An asparagine in a helix, close to several aspartates, marks the site studied here on a DUF4325 domain-containing protein from Clostridium. The binder is an antibody Fv, numbered sequentially along each chain. The structures are models, so read every effect on binding as a prediction.

Target sequence: MKIINLGKCKKSESKVLSGRDVGIKWRKNFELNKIDNLDDEIEIIVPDDLYSINISFFLGLFGDSVRALGAEGFKNKYKFKCDDFLKKNIDKYIDKALRTSDILKG

Starting heavy and light chains: VH: DVHLQESGPGLVKPSQSLSLTCYVTGYSISRGGRYTWIRQFPGNKLEWMGYIYPAGSTGYNPSLKNRISITRDTSKNQFFLKLNSVTAEDTASYYCAARVYLGNSYPDYWGQGTTLTVSS VL: QIVLTQSPAIMSASPGEKVTLTCSASSTIDSKGLYWYQQKPGSSPKLWIYSTSKLASGVPARFSGSGSGTSYSLTISSLEAEDGASYFCHQVYGDVFTFGGGTKLEIK

This is the structural model for those sequences.
Amino acid sequence: MKIINLGKCKKSESKVLSGRDVGIKWRKNFELNKIDNLDDEIEIIVPDDLYSINISFFLGLFGDSVRALGAEGFKNKYKFKCDDFLKKNIDKYIDKALRTSDILKG
Amino acid sequence: DVHLQESGPGLVKPSQSLSLTCYVTGYSISRGGRYTWIRQFPGNKLEWMGYIYPAGSTGYNPSLKNRISITRDTSKNQFFLKLNSVTAEDTASYYCAARVYLGNSYPDYWGQGTTLTVSS
Amino acid sequence: QIVLTQSPAIMSASPGEKVTLTCSASSTIDSKGLYWYQQKPGSSPKLWIYSTSKLASGVPARFSGSGSGTSYSLTISSLEAEDGASYFCHQVYGDVFTFGGGTKLEIK
């Protein structure tokens, strides 16, 4: 099981992860496009001193994974270790990512 | 029951374009998954051609990059291959495949394949 | 792109023998992206082993997979007549997915 710690993404005293462009930057650094092709589970650690993950940051980092894997596949692959409040928000963000992709035509 | 079926012309003249359709039943493409085209040459060598995710992002074999296009139509539950400027070297059996999520398993489904001949 | 080399191209063995098929990668790959496919004549390939060592649904327990880095193998502990097929390794780790050239396993 691969482990990714979101503590790497925060500024030193910030308690919030925010910014779509920051999320996109860290998606590249973590190589999530490659990880999404692999069959392993990924543990996502949210450090205790981080109390909020902004929707823009989530969509920048994980939005493409949600759209590639679907809600079911994303939840099966990405295991978030965080409090229930953050888990509830993550579930809402997953739904949001899928709604913005409903009408992608080839 | 997830099922994939290829459909295409069987015979194509050199320099023309190959167009194939993969019909997917038993699973909605919009749920997720990776949808892939693979071909197998007369000597049994397999070649990965490319994939598409439901949101439209693609990955292509660089040897085909200038000639290949993979698209999908989630409302019809189909995905497509277009290969331009074909030659005799493109004669092969063409498969569509999907890797999808069913419960806590991640099975892999292949169509039966369709043979395409590029006649001189 | 990552080249997968399978040798020999053709292998013969008798029922009851232990058979090992090999797959060599041109550079290190993540073992969770290494697959094996079985193909019988007239049929499409079937996923046989995924993530190097995990058996796909319905695959007999006599099959196993192992490996890491650049060296991978598929082993049949006691060959059965029905195991005659072509076996291909496949990797989904690199930017470009690739197949090995295959090994045709013939039953004597």

At the start, heavy Y53 and light F97 meet that asparagine, target N37, while heavy R99 and R31 form salt bridges with target D39 and E72. Each round mutates the incumbent, the best design so far.

## Round 1

Q: Say we engineer light K32->S into CDR-L1. Is the prediction a gain, a loss, or no real change in binding?

A: A gain. The lysine only rests against target D40, whereas serine keeps that contact and adds a hydrogen bond. A short hydroxyl seems better placed here than a long, flexible cation. The mutation is kept.

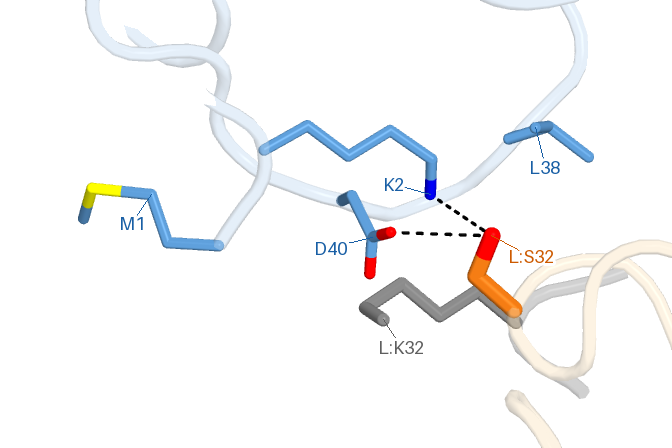
Light K32->S near target K2, L38 and D40, with the old side chain gray, the new one orange and the target's residues blue. Dashes in these pictures mark polar contacts in a single prediction; the text follows the consensus of the predictions, so the two can differ.

## Round 2

Q: Evaluate heavy R34->A with heavy R99->I: is the predicted binder better, worse, or equivalent?

A: Far worse. In CDR-H1, R34 grazes target D36 and N37; in CDR-H3, R99 pairs with target D39. The variant has no reliable pose. Removing two positive charges beside an acidic patch is a plausible cause, but neither mutation can be blamed individually.

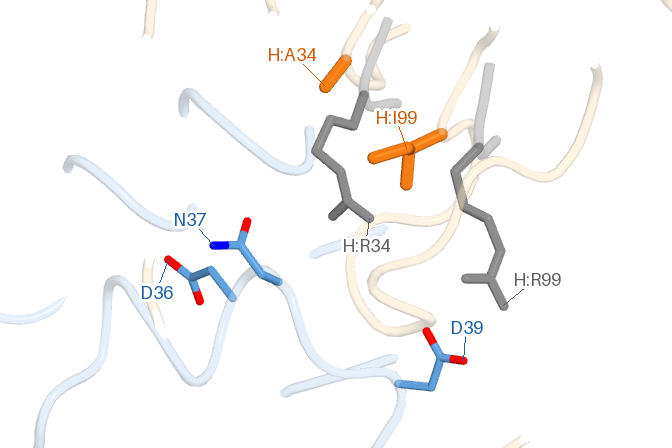
Heavy R34->A and R99->I, overlaid on the earlier pose, near target D36, N37 and D39.

## Round 3

Q: If heavy R34->Y is made alone, is binding expected to suffer?

A: Yes, severely. Tyrosine lies against target N37 and hydrogen-bonds to it, where arginine makes only glancing contact. These contacts do not explain the loss, though arginine's charge may matter near target D36.

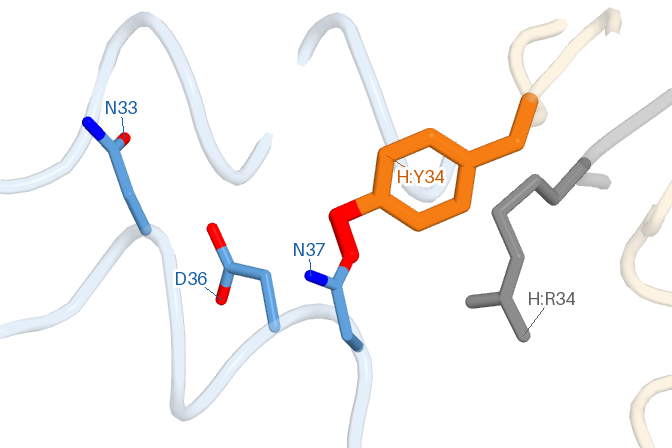
Heavy R34->Y near target N33, D36 and N37.

## Round 4

Q: Is the light S32->D variant predicted to be a poorer binder than the incumbent?

A: Yes, a poorer binder. Aspartate gains a salt bridge with target K2 but replaces the hydrogen bond to target D40 with a close pair of negative charges. Light Y35 and S51 also lose touch with target D39. Repulsion probably outweighs the new bridge, so serine stays.

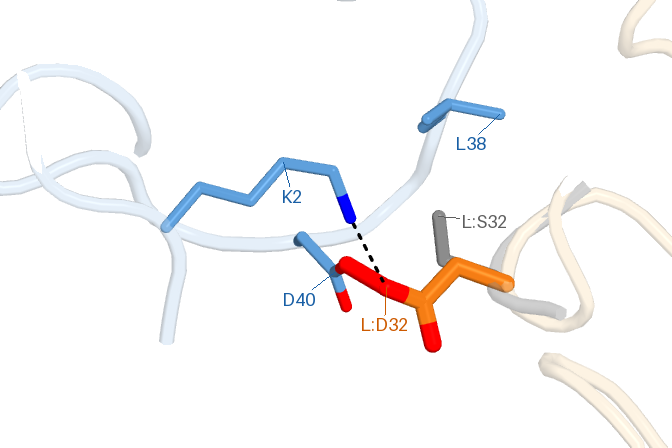
Light S32->D near target K2, L38 and D40.

## Round 5

Q: Suppose CDR-H3 carries heavy Y106->L. Do the models show a gain, a loss, or no real change?

A: No real change. Leucine sits against target D39 as tyrosine does, suggesting that this contact needs neither ring nor hydroxyl. The incumbent keeps tyrosine.

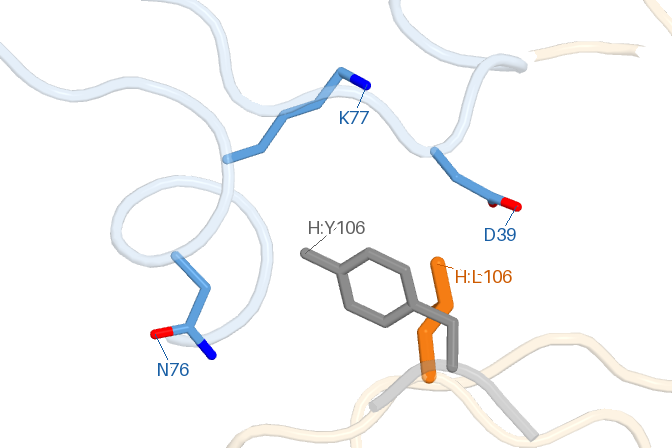
Heavy Y106->L near target D39, N76 and K77.

## Round 6

Q: Evaluate heavy Y51->T in CDR-H2: better, worse, or equivalent in modelled binding?

A: Worse. Tyrosine just brushes target N37, and threonine makes no lasting target contact. Heavy R34 settles against N37, while light Y35 leaves target D39. The ring may help position its neighbours, and it is retained.

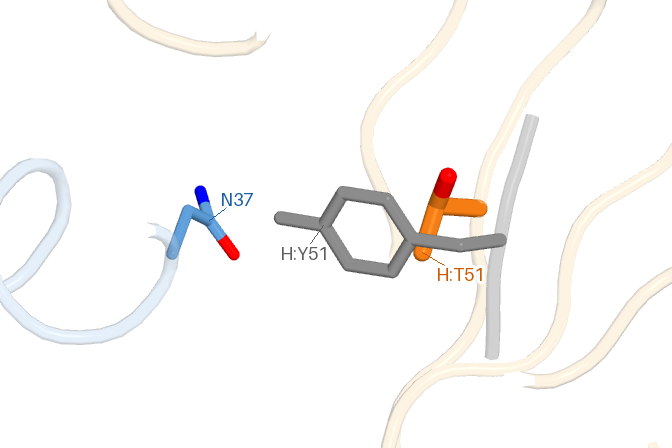
Heavy Y51->T near target N37.

## Round 7

Q: Would heavy S57->R, also in CDR-H2, harm predicted binding?

A: No, binding would improve. Serine has no stable target contact, but arginine reaches target D36 for a salt bridge and lies along target N33, hydrogen-bonding to it. Heavy Y53 also gains a hydrogen bond to the D36 backbone. These gains apparently outweigh the nearby positive charge of target R27 and a lost bond between light S51 and target D39. R57 joins the incumbent.

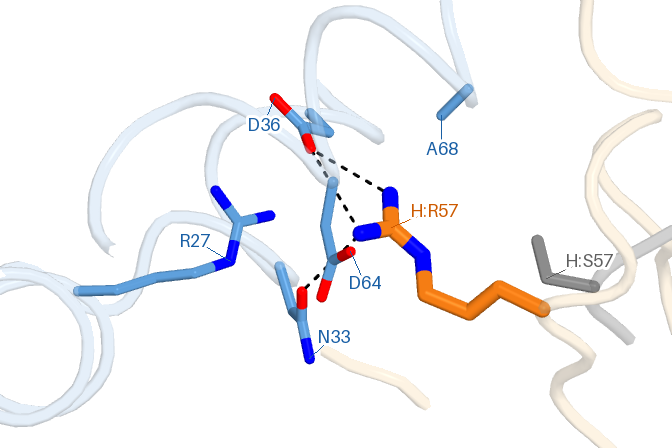
Heavy S57->R near target R27, N33, D36, D64 and A68.

## Round 8

Q: Does heavy P54->A give a poorer predicted binder than the incumbent?

A: No, a better one, and it is carried forward. Both residues touch target I103, so contacts leave the gain unexplained. Removing proline's backbone constraint may let CDR-H2 settle more comfortably.

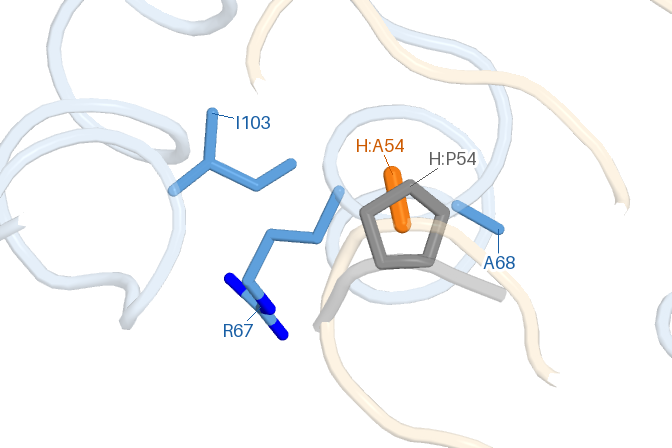
Heavy P54->A near target R67, A68 and I103.

## Round 9

Q: Say we introduce heavy Y53->G in CDR-H2. Is a gain, a loss, or no real change expected?

A: A large loss. Tyrosine hydrogen-bonds to target N37 and the D36 backbone while resting on target A68. Glycine holds none of these contacts, and the pose shifts. Also gone are the heavy R57 bridge to target D36 and the hydrogen bonds from heavy R34 to the target N37 backbone and from light S32 to target K2. The tyrosine appears to anchor the wider interface.

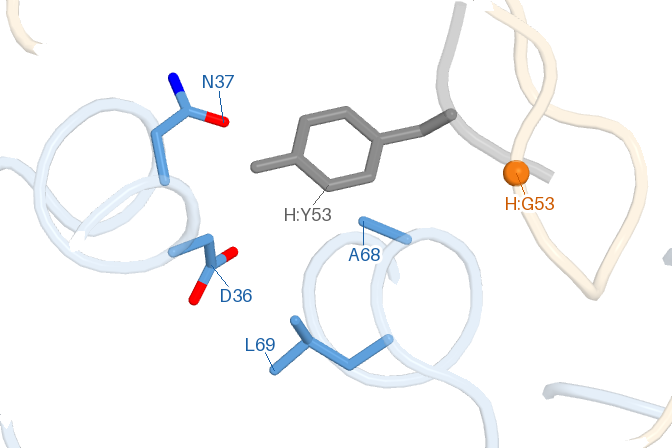
Heavy Y53->G near target D36, N37, A68 and L69.

## Round 10

Q: Evaluate heavy Y53->A: is the computed binding better, worse, or equivalent?

A: Far worse. Alanine still touches target A68 but cannot make tyrosine's hydrogen bonds. The heavy R34 and R57 links again break, as does the heavy G103 bond to target N76, although light S51 regains target D39. Both substitutions suggest that this position needs tyrosine's reach and hydroxyl, so Y53 stays.

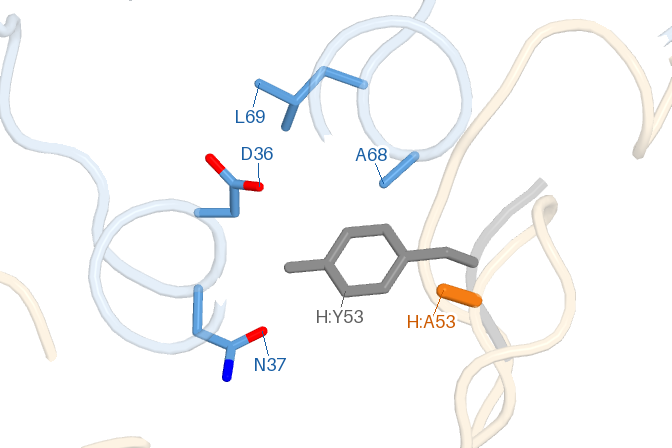
Heavy Y53->A near target D36, N37, A68 and L69.

## Round 11

Q: If light Y93->V is made in CDR-L3, does modelled binding suffer?

A: No, it holds steady. Either side chain only skims target K34 and L38. Light D95 gains a salt bridge with K34, while light D30 and S32 stop resting on target L38 and D40, respectively. The changes may cancel, and the incumbent stands.

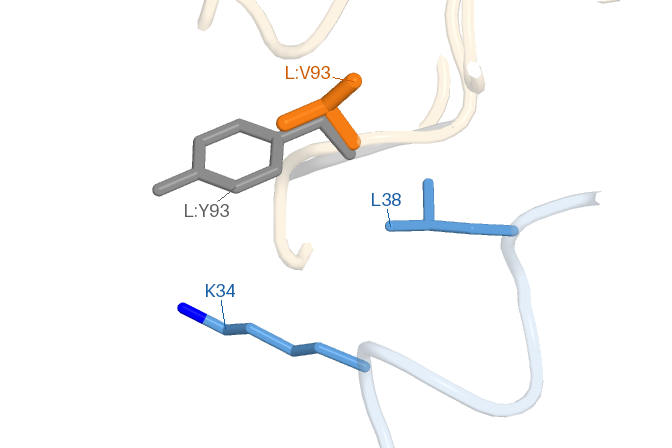
Light Y93->V near target K34 and L38.

## Round 12

Q: Is the light F97->W variant, in CDR-L3, expected to bind more poorly than the incumbent?

A: Yes, more poorly. Both rings lie against target N37, but light D30 loses its contact with target L38. The larger ring may nudge the light chain out of place. Phenylalanine stays.

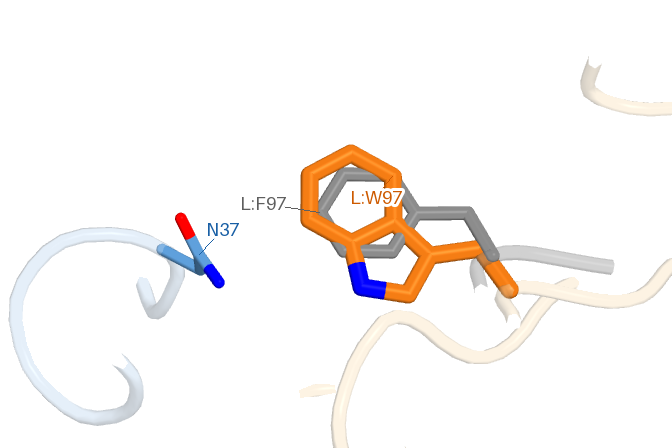
Light F97->W near target N37.

## Round 13

Q: Suppose we build heavy G103->R into CDR-H3. Gain, loss, or no real change in predicted binding?

A: No real change. Glycine's backbone hydrogen-bonds to target E72 and N76, while arginine finds no consistent partner. The loop seems to compensate: heavy Y101 touches E72 and bonds to N76, and heavy Y106 trades target D39 for a hydrogen bond to the target G73 backbone. The mutation is not adopted.

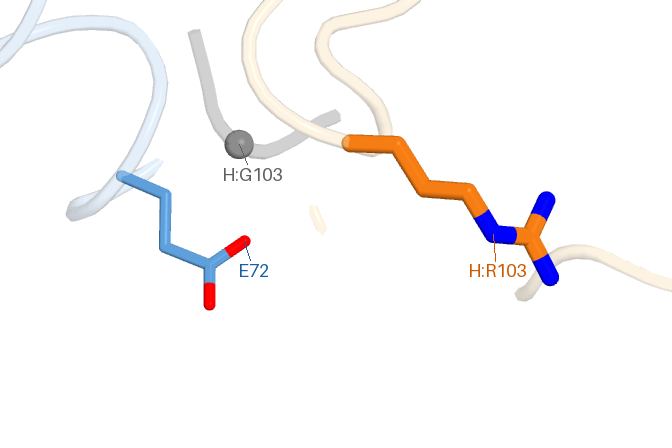
Heavy G103->R near target E72.

## Round 14

Q: Evaluate heavy R34->V with light F97->R: better, worse, or equivalent as a predicted binder?

A: Far worse. Valine loses R34's hydrogen bond to the target N37 backbone, while light R97 replaces ring packing on N37 with a hydrogen bond. Heavy Y53 and R57 lose their bonds to target D36, and light S32 its bond to target K2, though light S51 picks up target D39. The mutations cannot be separated, but the result fits the other R34 replacements. Neither is kept.

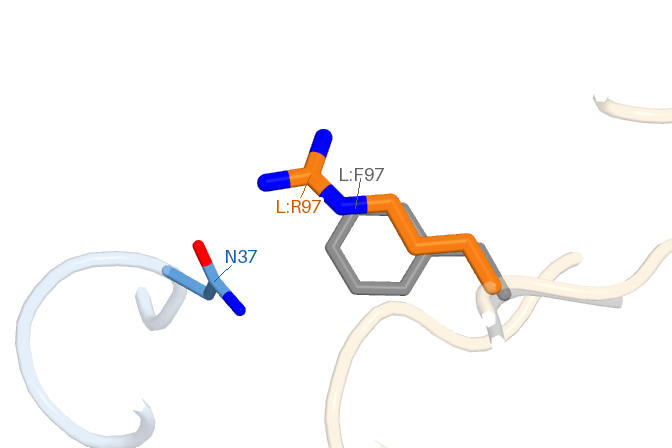
Light F97->R near target N37.

## Round 15

Q: If heavy A55->S and light V96->T are made together, is binding predicted to suffer?

A: No, it improves, and both are kept. In CDR-H2, alanine touches target R67 and I103, whereas serine touches R67 and A68. In CDR-L3, neither valine nor threonine holds a target contact. The heavy mutation is nearer the interface, but neither is tested alone, so the credit stays with the pair.

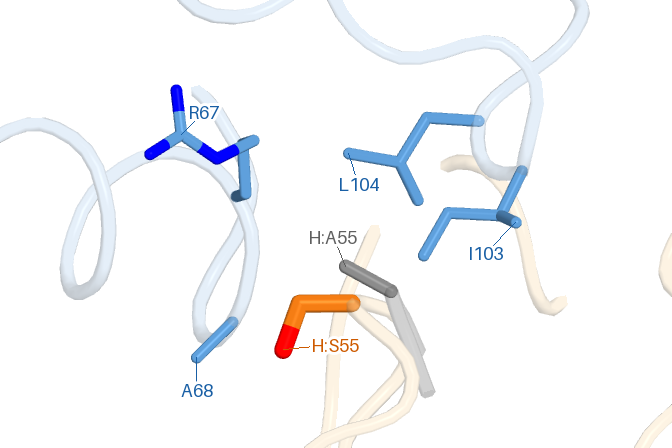
Heavy A55->S near target R67, A68, I103 and L104.

## What the target wants

The best design carries heavy P54->A, A55->S and S57->R with light K32->S and V96->T. It has a confidently modelled interface and is predicted to bind far better than the start.

Final heavy and light chains: VH: DVHLQESGPGLVKPSQSLSLTCYVTGYSISRGGRYTWIRQFPGNKLEWMGYIYASGRTGYNPSLKNRISITRDTSKNQFFLKLNSVTAEDTASYYCAARVYLGNSYPDYWGQGTTLTVSS VL: QIVLTQSPAIMSASPGEKVTLTCSASSTIDSSGLYWYQQKPGSSPKLWIYSTSKLASGVPARFSGSGSGTSYSLTISSLEAEDGASYFCHQVYGDTFTFGGGTKLEIK

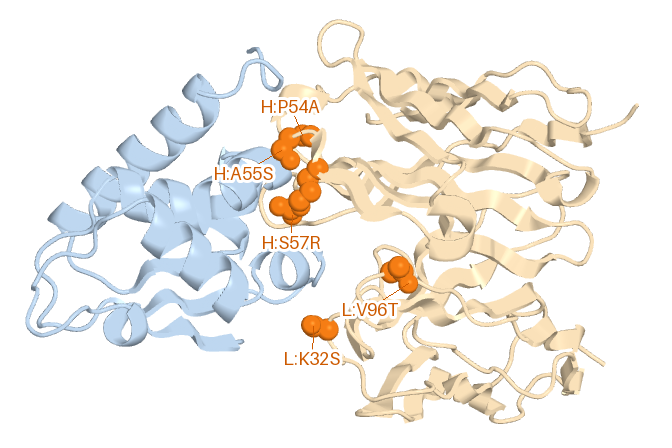
The final complex, with the target pale blue, the binder pale orange and side chains that differ from the start as orange spheres.

The predictions favor surrounding target D36 and N37 with tyrosine at heavy 53, arginines at heavy 34 and 57, and phenylalanine at light 97, with heavy Y51 alongside. Salt bridges from heavy R99 to target D39 and heavy R31 to target E72 persist, though neither is tested alone. Target D40 is best met by a small, neutral hydroxyl at light 32, and CDR-H2 does well with alanine and serine at heavy 54 and 55. Heavy 103, heavy 106 and light 93 tolerate the substitutions tried.

The models argue against shrinking heavy Y53 or Y51, replacing heavy R34, enlarging light F97, or placing a negative charge at light 32. A new hydrogen bond or salt bridge is not enough if it costs the favorable chemistry around it.